The target is a DUF2321 domain-containing protein from Micromonosporaceae.

Target sequence: MALVRPRFPQHDLIEFKQGFAYYRAAAICRRGHVARSVLTPGDSYPDDSKCVACGALILTGCPSCQMRIRGKRYSQAVLGGSFSRPSFCDCCGAAYPWATKEERIYELENILDEEDMDEADRVFIHDRLRELREAGDLDEKRERQLWTQIRDRSGKFIKSEPVQKIAETLITAAVRNQLSI

Starting minibinder sequence: MDALKEAKKFKKRFKRTGRPYRLALKKFYKELGYSEEEQEYLDFLIDYNPDATLEFFDELIEALQ

This is the structural model for those sequences.
């Protein structure tokens, strides 16, 4: 296969070899309280570490793929860096436990719109996502029904296995939105 | 694999979120035959130089047409 070769500008290559990273890692509890927006070598969070604010377990990695949680971003445009708590893993796309139902629905809509689906599939999926978004208090049975229908229909047109896993994670986590788990 | 369609999807996702779903993207680059060093550099660019990342996606899409 004839490929476009990535350009290796000398400046960028020097920074790459030196291990420079614009994003740091974060420690965030399962309820979304940020313990650290920048992890340093002295920070230690054993697997059973608890949030001082709420007692929930502290995560330093994605529960699905173990990739670090994106922390503060450093750039020359913003002195001292900037931080926005991520709701989805930048590696595998899985939703973090603190991602809200609205965030999960929005992300799923975008993922599905990026796929090649026919008009009937689009109407079917978006009608059900609209019901999930607009109805305030659906009973658990109806909500589970809607998510199951979305999962089953989307499985027919998502061809990339990693993308299918992302969609399933969003749907599975939404069905299990009880905190006692 | 429809490489052209996949490249367009990755570009669209990157423009929307800054998140390329790195596992899926790494698999895509590997299937296209990029070396580990090329994959590491392209991964580095996502955070360091998003304009260069978008430019690379555009060049890739053009070459795949």
């Amino acid at each position: 296969m004839a490929l476009v070769r990535p350009r290796f500008p000398q400046h960028d290559l020097i920074e790459f070899k030196q291990g420079f990273a614009y994003y740091r890692a974060a420690a965030i509890c399962r309820r979304g309280h940020v313990a650290r927006s920048v992890l340093t070598p002295g920070d230690s969070y054993p697997d059973d570490s608890k949030c001082v604010a709420c007692g929930a377990l502290i995560l330093t990695g994605c529960p699905s793929c173990q990739m670090r949680i994106r922390g503060k971003r450093y750039s020359q445009a913003v002195l001292g860096g900037s931080f926005s708590r991520p709701s989805f893993c930048d590696c595998c796309g899985a939703a973090y436990p603190w991602a809200t139902k609205e965030e999960r629905i929005y992300e799923l809509e975008n993922i599905l719109d990026e796929e090649d689906m026919d008009e009937a599939d689009r109407v079917f999926i978006h009608d059900r996502l609209r019901e999930l978004r607009e109805a305030g208090d659906l009973d658990e049975k109806r909500e589970r029904q809607l998510w199951t229908q979305i999962r089953d229909r989307s499985g027919k047109f998502i061809k990339s296995e990693p993308v299918q896993k992302i969609a399933e994670t969003l749907i599975t986590a939404a069905v299990r939105n009880q905190l006692s788990i | 694999m429809d490489a052209l369609k996949e490249a367009k999807k990755f570009k669209k996702r990157f423009k929307r979120t800054g998140r390329p779903y790195r596992l899926a993207l790494k698999k895509f680059y590997k299937e296209l035959g990029y070396s580990e060093e090329e994959q590491e550099y392209l991964d580095f660019l996502i955070d360091y130089n998003p304009d260069a990342t978008l430019e690379f996606f555009d060049e890739l899409i053009e070459a795949l047409q």

All structures and binding outcomes described here are computational predictions, and none comes from an experiment.

## Candidate 1

The binder with p.Asp47Trp is predicted to outbind the starting sequence. Asp47, in helix 3, touches target Tyr23 and forms a salt bridge with Arg70. In a shifted pose, tryptophan lies against target Tyr23, Ala25, Arg68, Ile69 and Arg70, and hydrogen-bonds to Asp90 and the Tyr23 backbone. This broad contact probably outweighs the lost charge pair. The candidate becomes the parent sequence.

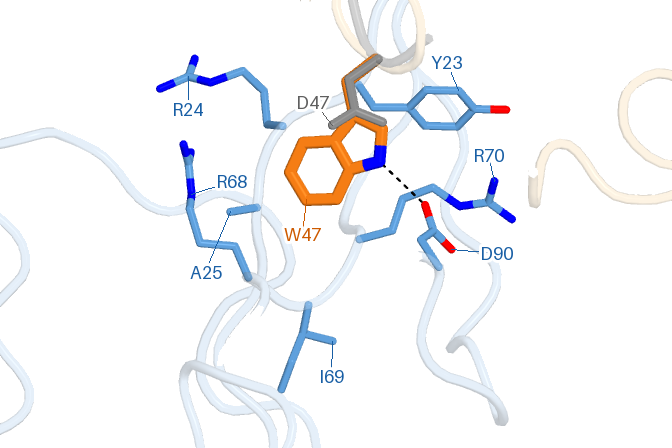
The p.Asp47Trp site near target Tyr23, Arg70 and Asp90, with the old binder overlaid on the new pose (old side chain gray, new orange, target residues blue). Throughout, dashed lines are the polar contacts of just the one model drawn; a bond that most other predictions lack is treated as absent in the text.

## Candidate 2

Introducing p.Phe44Trp lowers predicted affinity. In the parent sequence, Phe44 of helix 3 has no stable target contact. Tryptophan reaches target His11 and Ile14, but binder Ala52, Phe56 and Glu59 lose contacts with the target's N-terminal loop, which may cancel the gain. Phe44 stays.

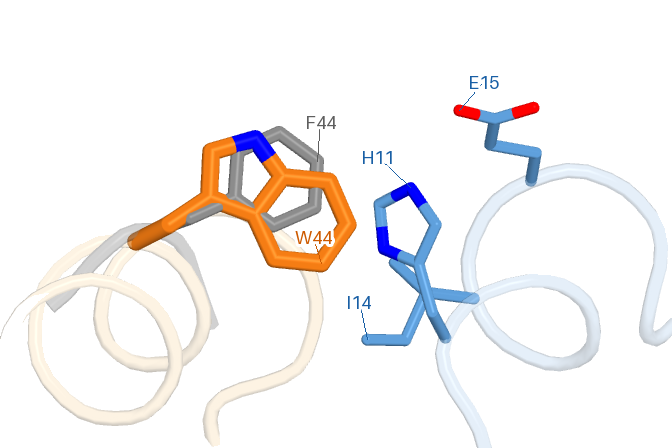
The p.Phe44Trp site with target His11, Ile14 and Glu15.

## Candidate 3

In the presence of p.Leu23Ala, modelled binding appears diminished. Leu23, in helix 2, rests against target Cys91 and Cys92 and forms a backbone hydrogen bond with Cys91. Alanine only grazes Cys91, suggesting that a methyl group is too small to cover this patch. Leu23 is kept.

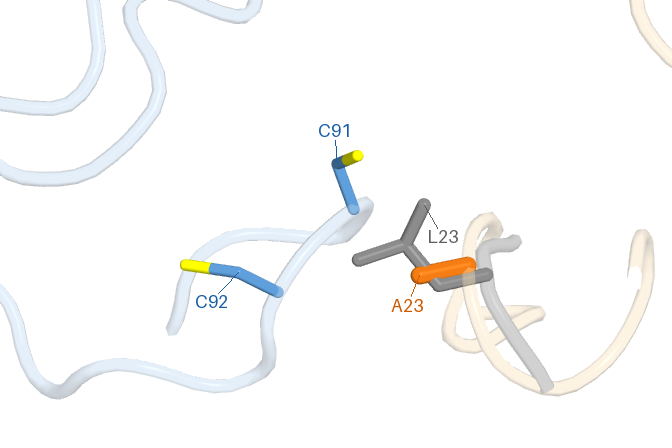
The p.Leu23Ala site with target Cys91 and Cys92.

## Candidate 4

In this model, p.Arg16Asn appears to leave the binder much worse at binding the target. Arg16, in helix 1, contacts target Asn110 and pairs with Glu114. Shorter, neutral asparagine may suit this acidic helix poorly, but the complex cannot be placed reliably, so its contacts are unknown. The replacement is dropped.

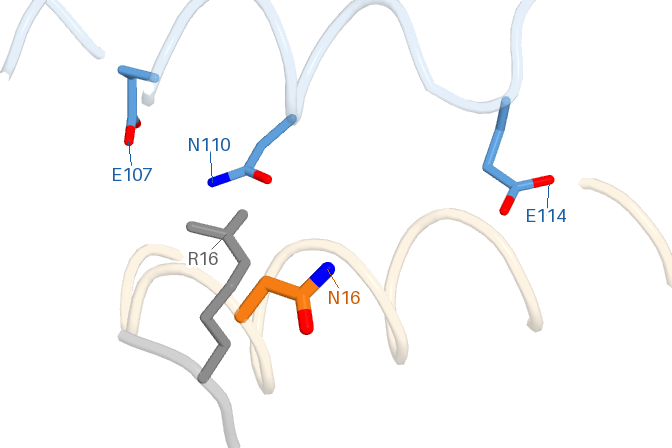
The p.Arg16Asn site with target Glu107, Asn110 and Glu114.

## Candidate 5

The binder with p.Tyr21Ile is predicted to underperform the parent sequence. From the loop after helix 1, Tyr21 contacts target Gly93, Ile111 and Ile166, and hydrogen-bonds to Glu107 and the Asp90 backbone. Isoleucine retains only Ile166, probably because it lacks the ring's reach and polar tip. Tyr21 remains.

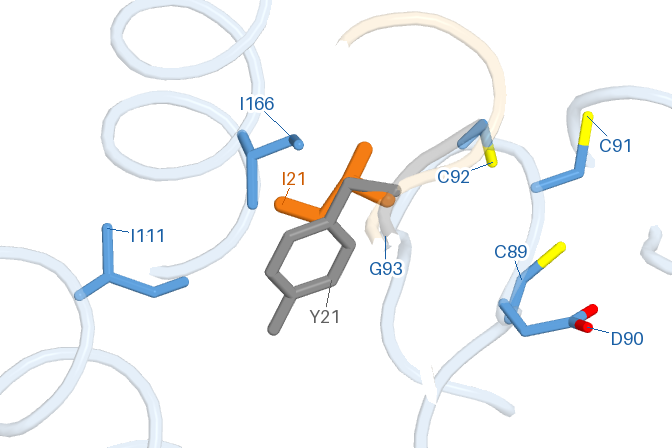
The p.Tyr21Ile site with target Asp90, Gly93, Ile111 and Ile166.

## Candidate 6

The replacement p.Arg22Asn sharply lowers predicted affinity. Arg22, in helix 2, lies along target Met67, Asp90 and Cys91, making backbone hydrogen bonds with the last two. The asparagine variant yields no dependable pose, so a need for arginine's length or charge is only an inference. The parent sequence stands.

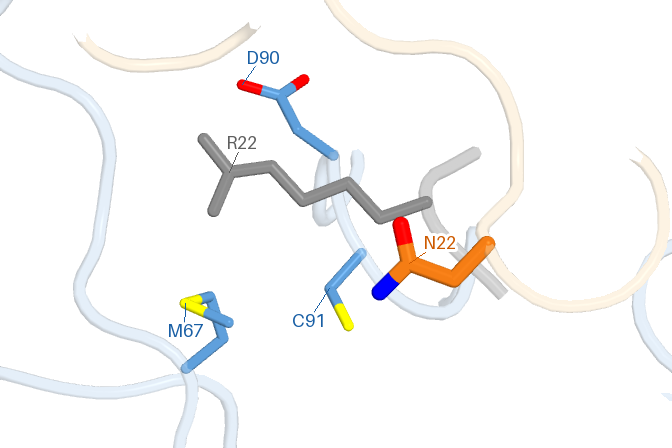
The p.Arg22Asn site with target Met67, Asp90 and Cys91.

## Candidate 7

With p.Pro50Ala, computed binding appears weaker. Pro50, in helix 4, sits against target Ala21 and Tyr23, whereas alanine just brushes Ala21. Binder Thr17 also loses its backbone hydrogen bond to target Arg70. The rigid proline ring likely provides a fit that alanine cannot, and it is retained.

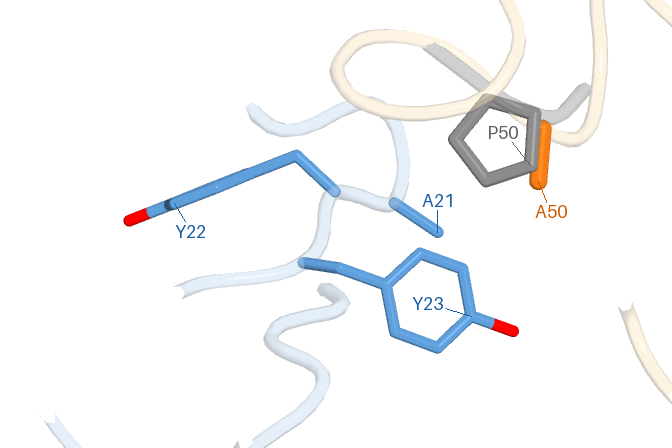
The p.Pro50Ala site with target Ala21, Tyr22 and Tyr23.

## Candidate 8

In this model, p.Trp47Tyr appears to make the binder far poorer at binding the target. Trp47 bridges target Tyr23, Ala25, Arg68 to Arg70, and Asp90. Tyrosine's smaller ring may not span them, although the resulting pose is too uncertain to show this. Trp47 stays.

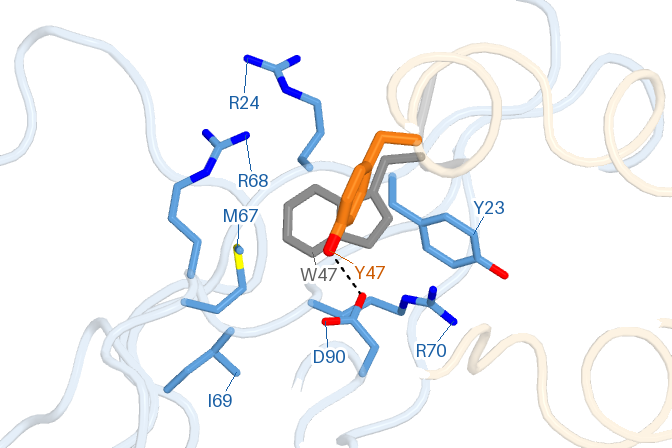
The p.Trp47Tyr site with target Tyr23, Arg68, Ile69, Arg70 and Asp90.

## Candidate 9

The binder with p.Arg19His is predicted to bind more tightly than the parent sequence. Loop residue Arg19 touches target Phe88 and Asp90 and pairs with Glu107, but sits near the like-charged Arg70. Histidine keeps only the Asp90 contact. Relief of repulsion by a largely neutral side chain may outweigh the lost salt bridge. This candidate is the new parent sequence.

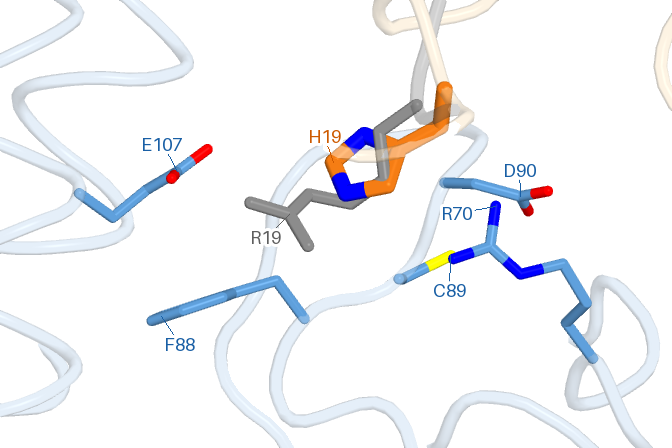
The p.Arg19His site with target Arg70, Phe88, Asp90 and Glu107.

## Candidate 10

Introducing p.Leu23Phe raises predicted affinity. Phenylalanine preserves leucine's contacts with target Cys91 and Cys92, including the backbone hydrogen bond, and extends to Cys65 and Met67. The ring plausibly covers more of this sulfur-rich, nonpolar patch. The replacement joins the parent sequence.

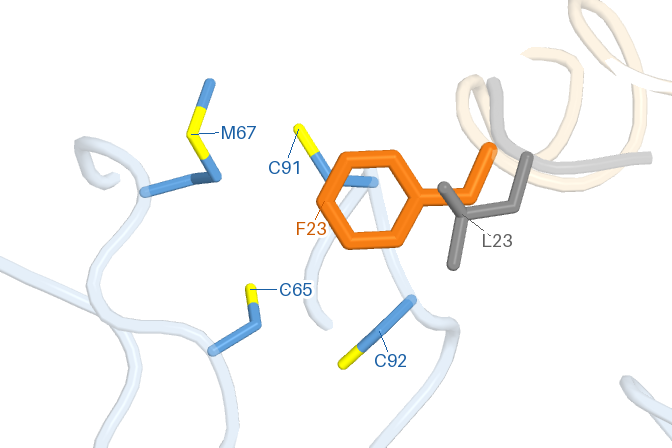
The p.Leu23Phe site with target Cys65, Met67, Cys91 and Cys92.

## Candidate 11

In the presence of p.Arg16Lys, modelled binding appears essentially unaffected. In this parent sequence, Arg16 pairs with target Glu107 and touches Asn110; lysine instead hydrogen-bonds to Asn110. Taken with the asparagine result, this suggests that a long, positive side chain matters more than a particular salt bridge. Arg16 is kept.

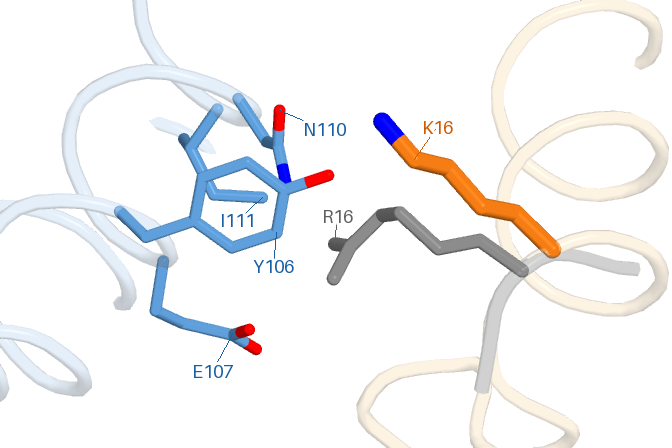
The p.Arg16Lys site with target Glu107 and Asn110.

## Candidate 12

In this model, p.Pro50Arg appears to leave the binder far worse at binding the target. Arginine gives up proline's contacts with target Ala21 and Tyr23 and makes only glancing contact with Arg73. As with alanine, the hydrogen bond from binder Thr17 to target Arg70 disappears. A flexible cation seems a poor substitute for the compact ring, so Pro50 remains.

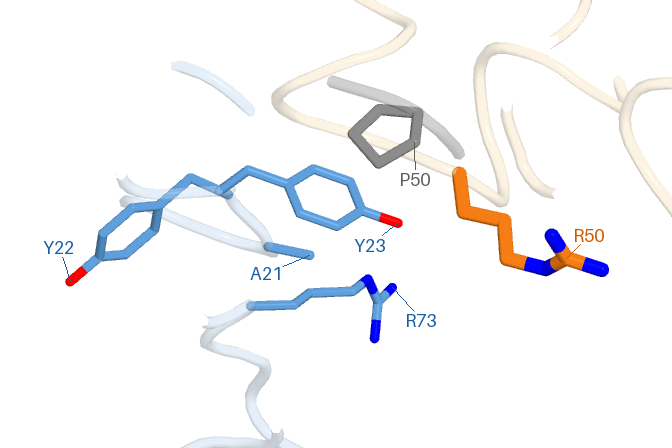
The p.Pro50Arg site with target Ala21, Tyr23 and Arg73.

## Candidate 13

The binder with p.Phe23Ala is predicted to fall short of the parent sequence. Alanine still touches target Cys91 and keeps the backbone hydrogen bond, but loses Cys65, Met67 and Cys92. The order of phenylalanine over leucine over alanine points to nonpolar coverage as the deciding factor. Phe23 stays.

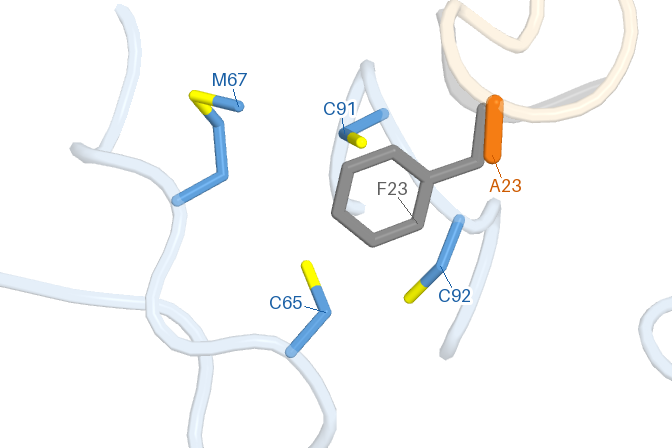
The p.Phe23Ala site with target Cys65, Met67, Cys91 and Cys92.

## Candidate 14

The replacement p.Arg22Tyr greatly reduces predicted affinity. Tyrosine keeps the backbone hydrogen bonds to target Asp90 and Cys91 and touches Met67, but lacks the salt bridge that Arg22 makes with Asp90 in this parent sequence. Binder Phe23 also loses target Met67. Both neutral replacements fare poorly, suggesting that charge matters, although the salt bridge is absent from some arginine-bearing models. Arg22 is retained.

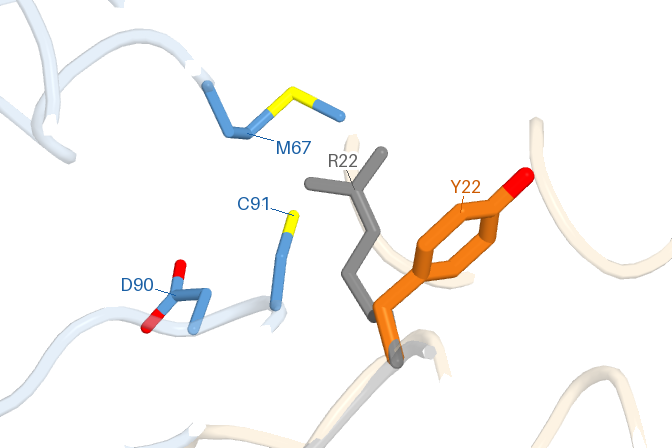
The p.Arg22Tyr site with target Met67, Asp90 and Cys91.

## Candidate 15

With p.Leu42Met, computed binding appears diminished. Leu42, in helix 3, meets target Pro6, while methionine contacts Phe8 instead. Binder Tyr34 gains contacts nearby but loses its hydrogen bond to the target Val4 backbone. These exchanges do not clearly explain the decline. The replacement is discarded.

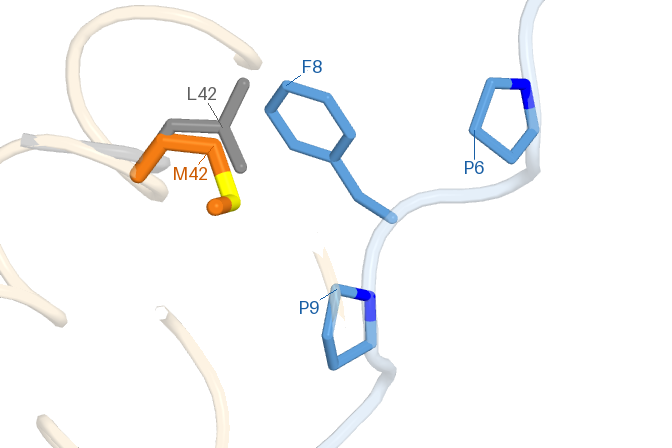
The p.Leu42Met site with target Pro6, Phe8 and Pro9.

## Candidate 16

In this model, p.Asn49Tyr appears to weaken the binder's hold on the target. Asn49, in the loop before helix 4, touches target Phe20. Tyrosine keeps that contact and adds Pro9, so the contacts offer no explanation for the loss. Asn49 stays.

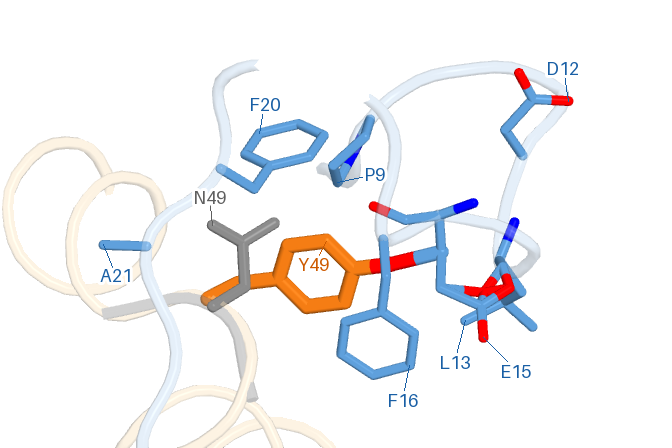
The p.Asn49Tyr site with target Pro9, Phe16 and Phe20.

## Candidate 17

The binder with p.Thr17Ser is predicted to roughly match the parent sequence. Both residues hydrogen-bond to target Arg70 through their backbone at the end of helix 1, which probably makes threonine's extra methyl group dispensable. The parent sequence is unchanged.

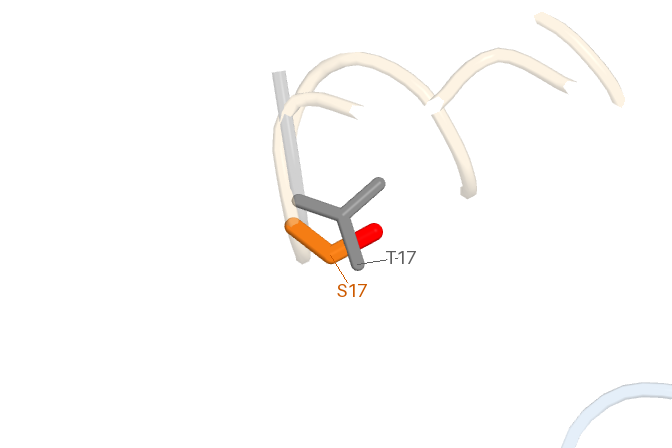
The p.Thr17Ser site, with no target residue near enough to be drawn.

## Final design and target preferences

The best design carries p.Asp47Trp, p.Arg19His and p.Leu23Phe. It has a confidently modelled interface and is predicted to bind far better than the starting sequence.

Final sequence: MDALKEAKKFKKRFKRTGHPYRFALKKFYKELGYSEEEQEYLDFLIWYNPDATLEFFDELIEALQ

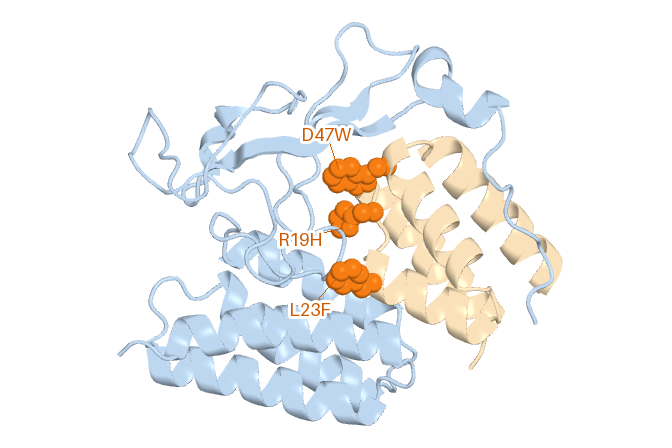
The final complex, with the target pale blue, the binder pale orange and the replaced side chains as orange spheres.

The predictions favor three aromatic anchors on the binder: Trp47 across target Tyr23 and Arg68 to Arg70, Phe23 over the cysteine and methionine patch, and Tyr21 reaching Ile111, Ile166 and Glu107. They also favor arginine at binder position 22 beside target Asp90, and arginine or lysine at 16 facing the acidic helix. At binder position 19, close to target Arg70, histidine is preferred to arginine. Compact Pro50 suits target Ala21 and Tyr23, and Leu42 suits target Pro6, while binder position 17 accepts threonine or serine.

The predictions disfavor shrinking the aromatic anchors, placing neutral residues at 16 or 22, and replacing Pro50, especially with arginine. Larger aromatics at 44 and 49 add contacts yet lower predicted affinity, so extra bulk is favored only at particular sites.